User: A glutamate on a helix of ureidoglycolate lyase, from Actinomycetes, sits among the aromatic side chains of my nanobody.

Target: MQISAVRLSKEAFAPFGDYWPQSGARTGKGYAFSSALYPAFRGADDEEPSLGITVGEALDVATARMERHFHTTETLFTIATPIVLAVAPPGGEAPLADEVVAFLLNPGDVVRLSRGVWHDACRGIAEPATYGWLADCRAPLDPWIPIVGGPVTIRVTSDALSGFEDVVGVEPS

Starting nanobody: DVQLQESGGGLVQAGGSLRLSCAASGSISNFYYMGWWRQAPGKEREFVARIFNGRRTKLADSVKGRFTISIDSAENTLALQMNRLKPEDTAVYYCFAVNTNSYWGQGTQVTVSS

Co-folded model of the target and the binder:
Amino acid sequence: MQISAVRLSKEAFAPFGDYWPQSGARTGKGYAFSSALYPAFRGADDEEPSLGITVGEALDVATARMERHFHTTETLFTIATPIVLAVAPPGGEAPLADEVVAFLLNPGDVVRLSRGVWHDACRGIAEPATYGWLADCRAPLDPWIPIVGGPVTIRVTSDALSGFEDVVGVEPS
Amino acid sequence: DVQLQESGGGLVQAGGSLRLSCAASGSISNFYYMGWWRQAPGKEREFVARIFNGRRTKLADSVKGRFTISIDSAENTLALQMNRLKPEDTAVYYCFAVNTNSYWGQGTQVTVSS
């Protein structure tokens, strides 16, 4: 099954969690962050989040399996390059291919997955990408479950990438 | 370019029913999912219901058991059946659809009098 990546919005991401768009004024070549603007970095009352860094594979590898976490939310972001996050709504014993949605995250975008939301590791588009996350890691690892009706292949259109250049930090001539 | 148009809003007494419809300019099977959001005066827009490509539905807790979301493939429309309406359901209701982009209708007013 083939799908195309979706541009993030609060409403488009709502079935899967929270989204905070890039905001604030640039400070030199970067952005200022504030807990008032990015509350996703605060754990729930019973969570003790750890900061993690993962190297995700590129999209040339199909999304065949997903995991979910009931013990923690998971906050995800990228610093340098766009990443793709494939998700499916919570519920059932397995993710369903026709309910998989892939979101494009640009640098400065922050999402928080709700507990129980099915997800893959974030992916780079043409090449592997390094991304960050916050989640409570004290529980045993959750299993990766095959997508019913999968695997899913994800495409990113040039139109979906149109905002990326503003965030990647390419300096004006 | 996708256009969404809502219809079926109006004035109804508490306890009454309304059925909202949303017509799309292209095939609704091309969306990953569709839904309804609403906005009351002075409040932020809030989720009402969504449906994934004719399958799993989700309703906001405040409308569970009273509202039903569905797709009519023959009419190429998304519907929201609203039963046992309450004054707090008064809002502008927006059709919402997602493919690579997000699309919004113009909104339809629903007013529930006591």

Expert: That is target Glu11, numbering each chain sequentially rather than by antibody convention. All structures and binding changes here are computed, not measured.

User: Take Y33M, T100S and S102F. Binder Tyr33 hydrogen-bonds to the backbone of target Glu11 and Ala12, Thr100 contacts target Ser4 and Arg7, and Ser102 hydrogen-bonds to target Ser9. How does this mutant stack up?

Expert: Far behind the start in predicted binding. No reliable pose emerges, and no single swap can be blamed.

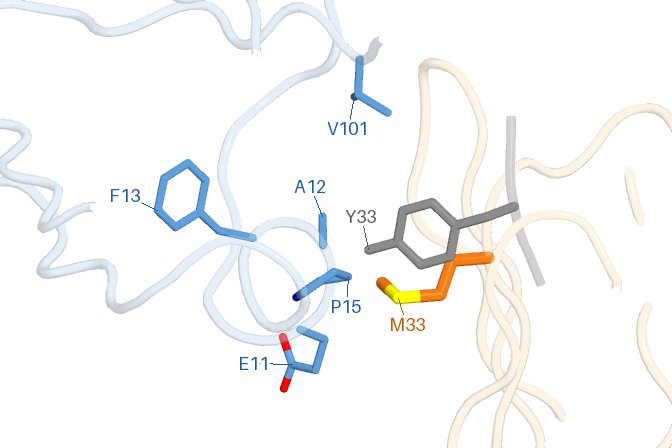
Y33M near target Glu11, Ala12 and Pro15, with the old side chain gray, the new orange and the target blue. Dashes in these pictures mark polar contacts in a single prediction; some don't hold up in repeat predictions, and the text doesn't count them.

User: Explain how F52L, R55L and T100S change binding. In CDR2, Phe52 rests against target Pro15, Phe16, Pro89 and Glu99, while Arg55 salt-bridges target Asp98.

Expert: They sharply erode predicted binding, leaving the pose uncertain. Losing both ring and charge may contribute.

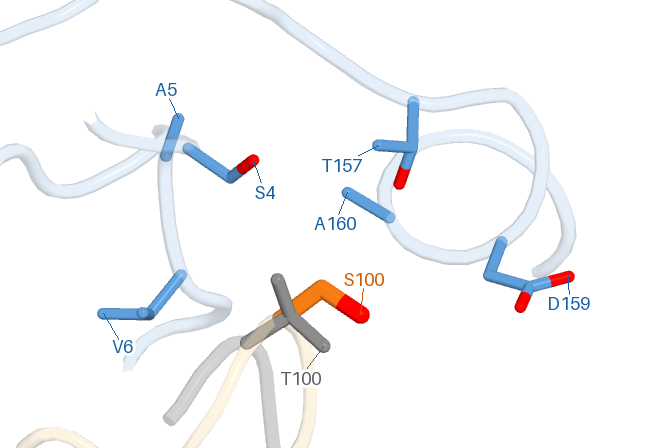
T100S near target Ser4 and Thr157.

User: Should Y32R, F96L and T100Q leave binding intact? Tyr32, in CDR1, covers target Ile3, Val6 and Val101 and hydrogen-bonds to Ser4's backbone. Phe96, in CDR3, meets target Glu11 and Ala12.

Expert: Expect much weaker binding, without a dependable pose. Arginine plausibly suits that greasy patch poorly.

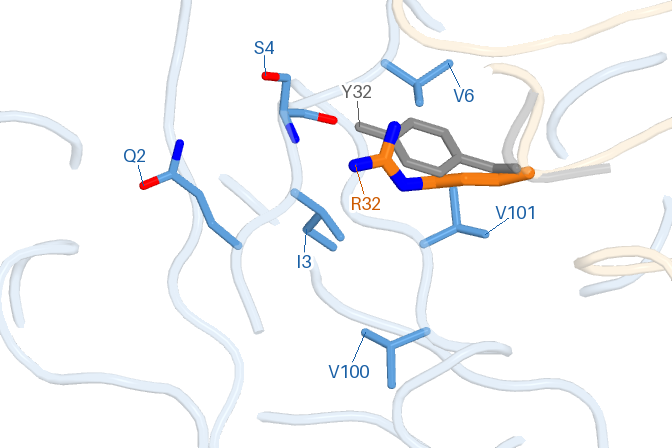
Y32R overlaid on the earlier pose, near target Ile3 and Val6.

User: How do F52D, N101P and S102G compare? Binder Asn101 only grazes target Arg7 and Asp159.

Expert: Far behind, as modelled, with no settled placement. Aspartate brings charge to a largely nonpolar surface, while proline and glycine may reshape CDR3.

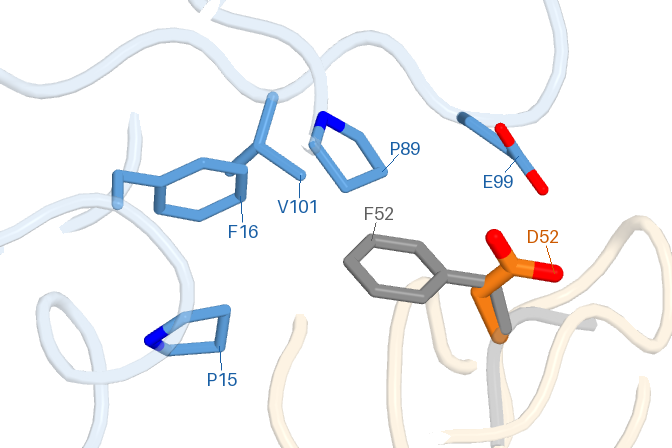
F52D overlaid on the earlier pose, near target Pro15 and Phe16.

User: What does S102L alone do, replacing the hydroxyl bonded to target Ser9?

Expert: It erodes predicted binding. Leucine cannot make that bond and hardly engages, while binder Phe96 and Thr100 lose packing. This spot probably prefers a polar partner.

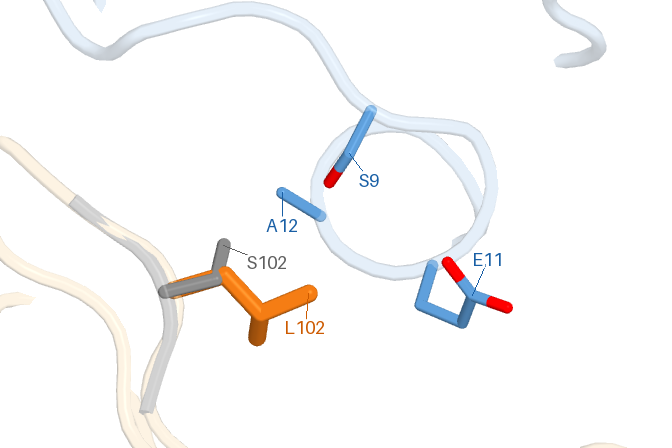
S102L near target Ser9, Glu11 and Ala12.

User: Should Y32F change anything? It removes the hydroxyl from the tyrosine bonded to target Ser4.

Expert: Yes, predicted binding becomes much worse. Phenylalanine retains only target Val6, and binder Tyr33 loses its bond to target Ala12. The hydroxyl likely holds the ring in place.

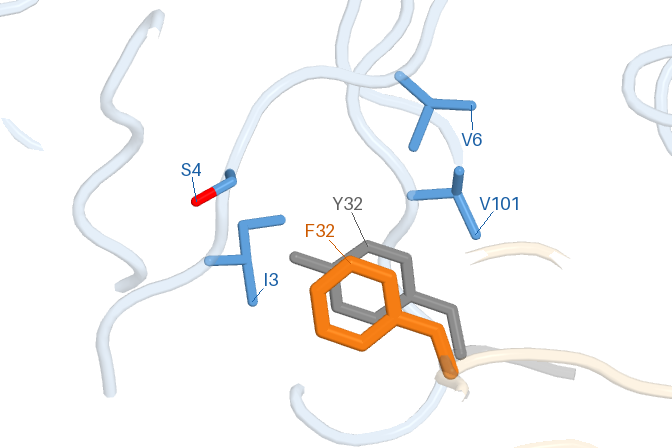
Y32F near target Ile3, Ser4 and Val6.

User: Where does Y32G stand, removing that whole side chain?

Expert: Far behind the running best, by prediction. No convincing complex forms, presumably because glycine supplies neither ring nor hydroxyl.

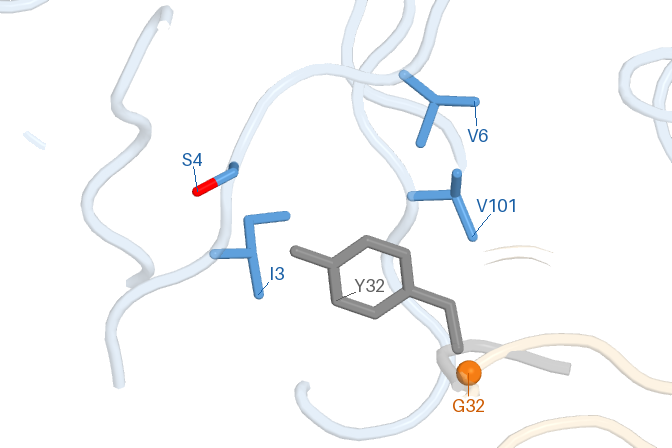
Y32G overlaid on the earlier pose, near target Ile3 and Val6.

User: Describe the effect of Y33R, R56S and V98I. Binder Arg56 salt-bridges target Glu99 and bonds to Pro90's backbone; binder Val98 touches target Val6 and Ala12.

Expert: Computed binding falls steeply, and the pose is unresolved. All three CDRs change, so the cause is unclear.

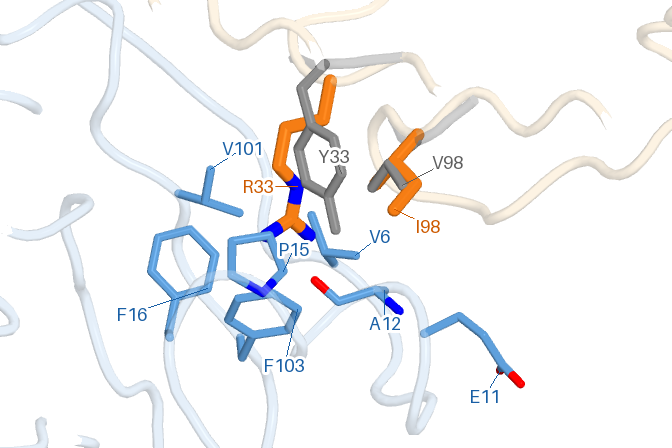
Y33R and V98I overlaid on the earlier pose, near target Val6 and Ala12.

User: Would Y32I, F52Y and S102T alter binding? The old residues meet target Val6, Pro15 and Ser9, respectively.

Expert: Expect a large change for the worse, with no trustworthy pose. Losing Tyr32 could suffice, though the other swaps may contribute.

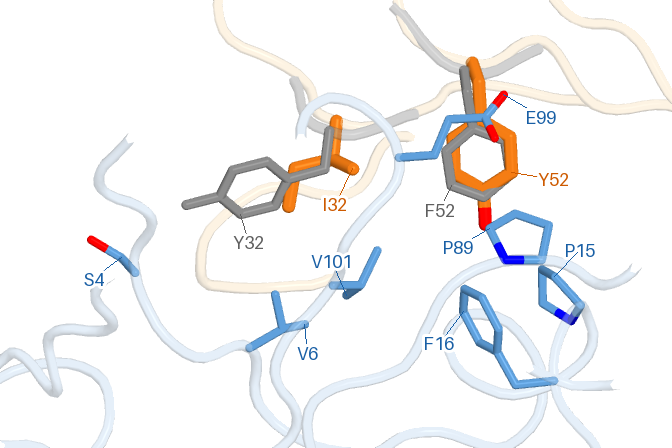
F52Y and Y32I near target Val6, Pro15 and Phe16.

User: How does S102R fare, again replacing target Ser9's partner?

Expert: Far behind in predicted binding, and its placement is uncertain. Arginine may be too long, or repelled by target Arg7.

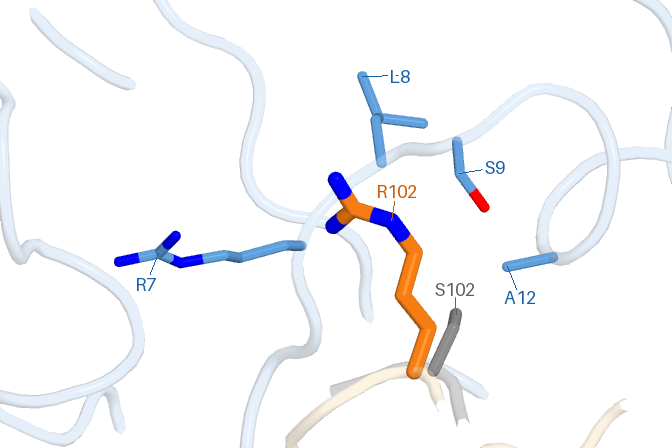
S102R near target Arg7 and Ser9.

User: What do Y33R, R55P and N99D do? Binder Tyr33 and Arg55 hold the target's helix and Asp98; binder Asn99 merely brushes target Val6.

Expert: They greatly weaken modelled binding and yield no clear pose. Losing the tyrosine and the salt bridge could both matter.

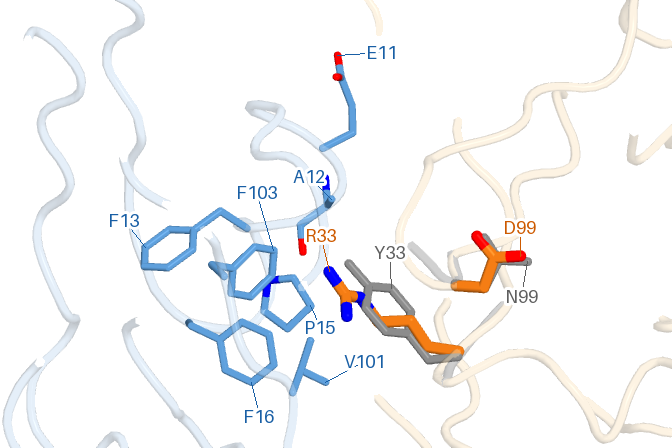
Y33R and N99D overlaid on the earlier pose, near target Ala12 and Pro15.

User: Should T100R leave binding intact? Thr100, in CDR3, lies against target Ser4 and pairs backbone to backbone with target Arg7.

Expert: Expect a change for the better, making this the running best. Arginine keeps those contacts, reaches target Thr157 and salt-bridges target Asp159. That apparently outweighs losing binder Ser102's hydrogen bond.

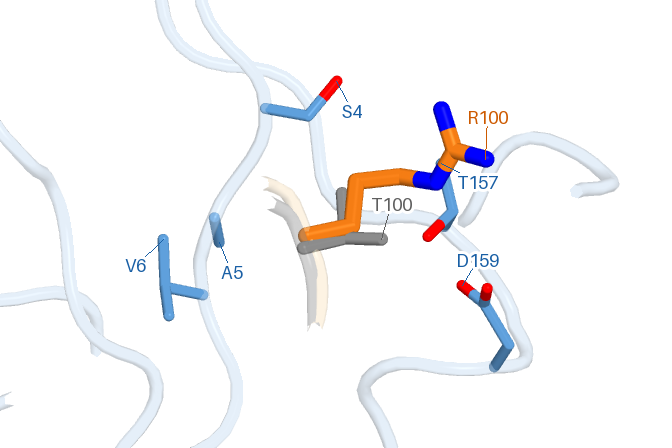
T100R near target Ser4, Thr157 and Asp159.

User: With T100R carried forward, how does N99R stack up? The asparagine skims target Val6.

Expert: Roughly level in predicted binding, so it is not kept. Binder Ser102 regains its bond, but arginine also just skims the target, suggesting position 99 contributes little.

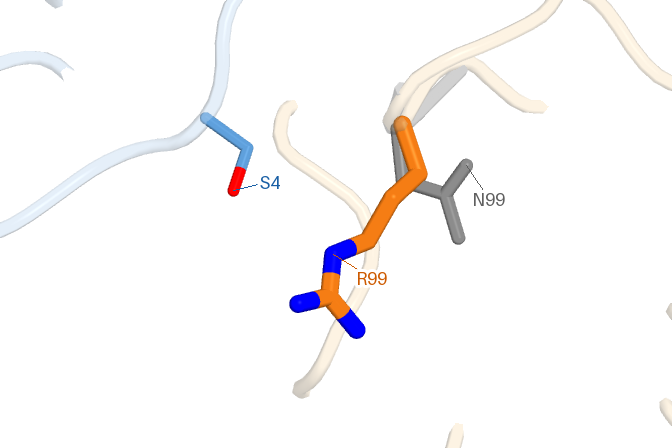
N99R near target Ser4.

User: Explain Y33V. Besides bonding to the target's backbone, the tyrosine leans on its Ala12 and Pro15.

Expert: It erodes predicted binding. Valine scarcely reaches Pro15, and binder Tyr32 trades its bond to target Ser4 for one to Ala12. New packing by binder Arg50 and Phe52 seemingly cannot compensate.

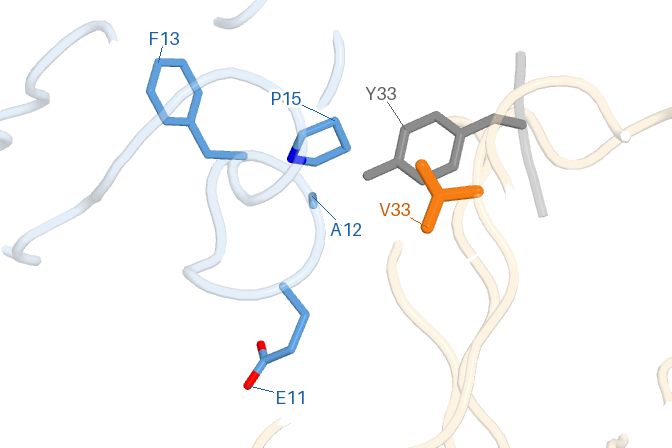
Y33V near target Ala12 and Pro15.

User: Would Y32W, Y33F and R56L change binding? They replace both hydrogen-bonding tyrosines and the arginine paired with target Glu99.

Expert: Yes, much for the worse in the prediction, with no credible pose. Aromatic character alone may be insufficient.

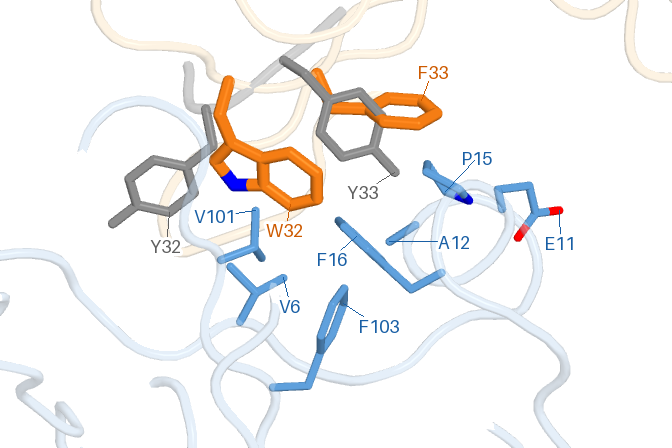
Y32W and Y33F near target Val6, Ala12 and Pro15.

User: How does Y32W alone compare, replacing the tyrosine on target Ile3 and Ser4?

Expert: Far behind, as computed. Tryptophan touches target Val6, Phe16, Val101 and Phe103 but loses Ile3 and the Ser4 bond. Extra bulk seems a poor substitute for that anchor.

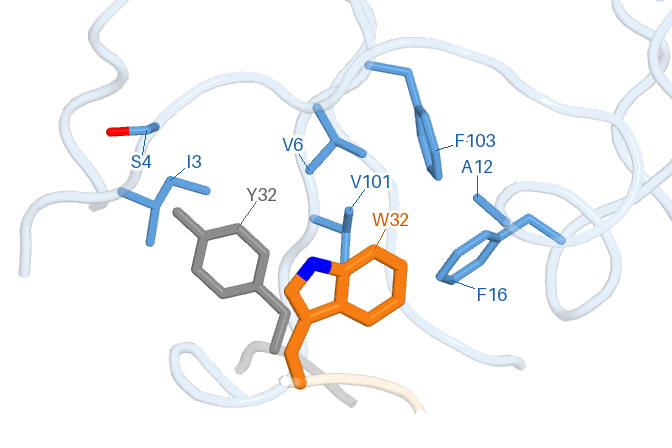
Y32W near target Val6, Phe16 and Phe103.

User: What about N30D, G54L and R100T? Binder Asn30 has no lasting contact, Gly54 grazes target Asp98, and Arg100 pairs with target Asp159.

Expert: Predicted binding drops sharply. Asp30 and Leu54 make no stable contact, Thr100 keeps only its backbone bond, and Tyr32 and Tyr33 lose hydrogen bonds. Reversing T100R probably explains only part of this.

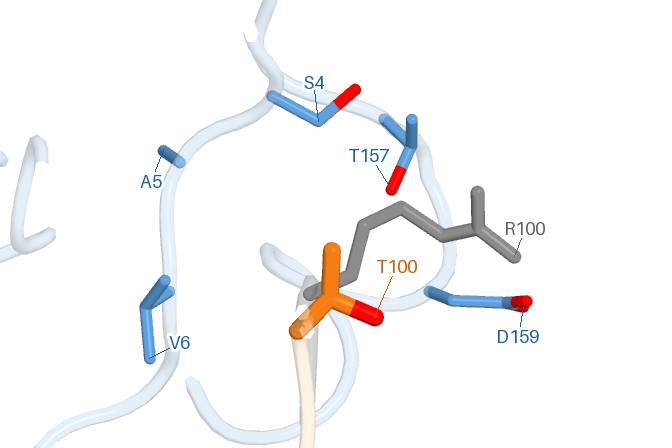
R100T near target Thr157 and Asp159.

User: Should R56N, R100I and S102E leave binding intact? The arginines salt-bridge target Glu99 and Asp159, while Ser102 now only brushes target Ser9 and Ala12.

Expert: Expect a change for the better, and all three are kept. Asn56 hydrogen-bonds to target Glu99, Ile100 retains target Ser4 and Arg7, and Glu102 bonds to target Ser9. Binder Asn53 also gains a bond to target Asp98. These may offset the lost salt bridges, some lost packing and Glu102's like charge beside target Glu11, but the contacts don't fully explain the gain, and no swap earns individual credit.

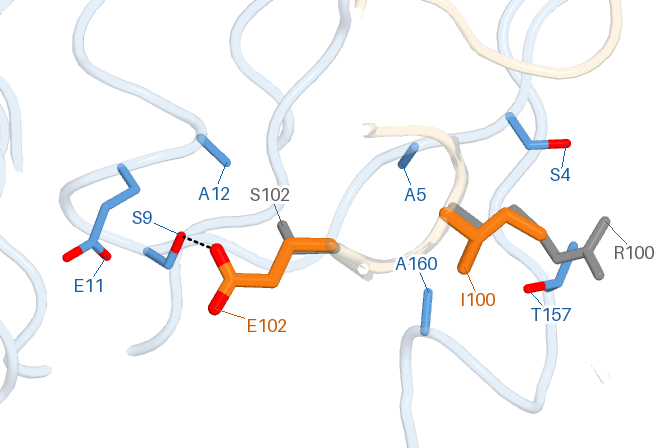
R100I and S102E near target Ser4, Ser9 and Glu11.

User: Which design is best overall?

Expert: By prediction, the one differing from the start by R56N, T100I and S102E: DVQLQESGGGLVQAGGSLRLSCAASGSISNFYYMGWWRQAPGKEREFVARIFNGRNTKLADSVKGRFTISIDSAENTLALQMNRLKPEDTAVYYCFAVNINEYWGQGTQVTVSS

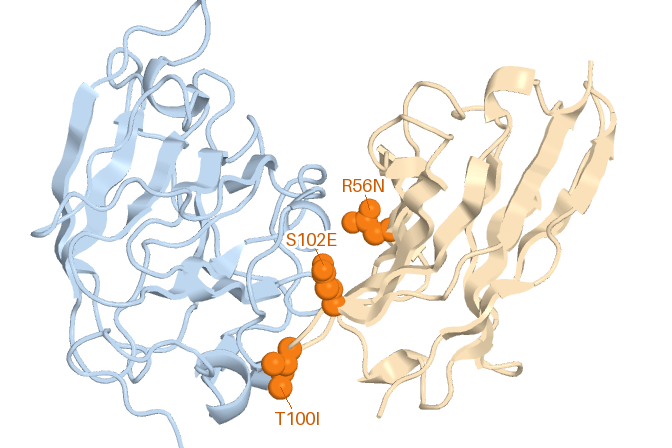
The final complex, with the target pale blue, the binder pale orange and changed side chains as orange spheres.

User: What does this target want from a binder?

Expert: The predictions favor tyrosines at binder positions 32 and 33, combining ring packing with hydrogen bonds to the target's backbone. Binder Trp37, Phe96 and Trp104 surround target Glu11, and Phe52 covers target Pro15 and Phe16, though none is tested alone. Polar CDR2 residues at 53, 55 and 56 complement target Asp98 and Glu99.

Position 100 keeps its backbone bond with arginine or, alongside other swaps, isoleucine. Position 102 appears to suit a hydrogen-bond acceptor such as serine or glutamate. The predictions argue against leucine or arginine there, valine at 33, and replacing Tyr32, even with another aromatic.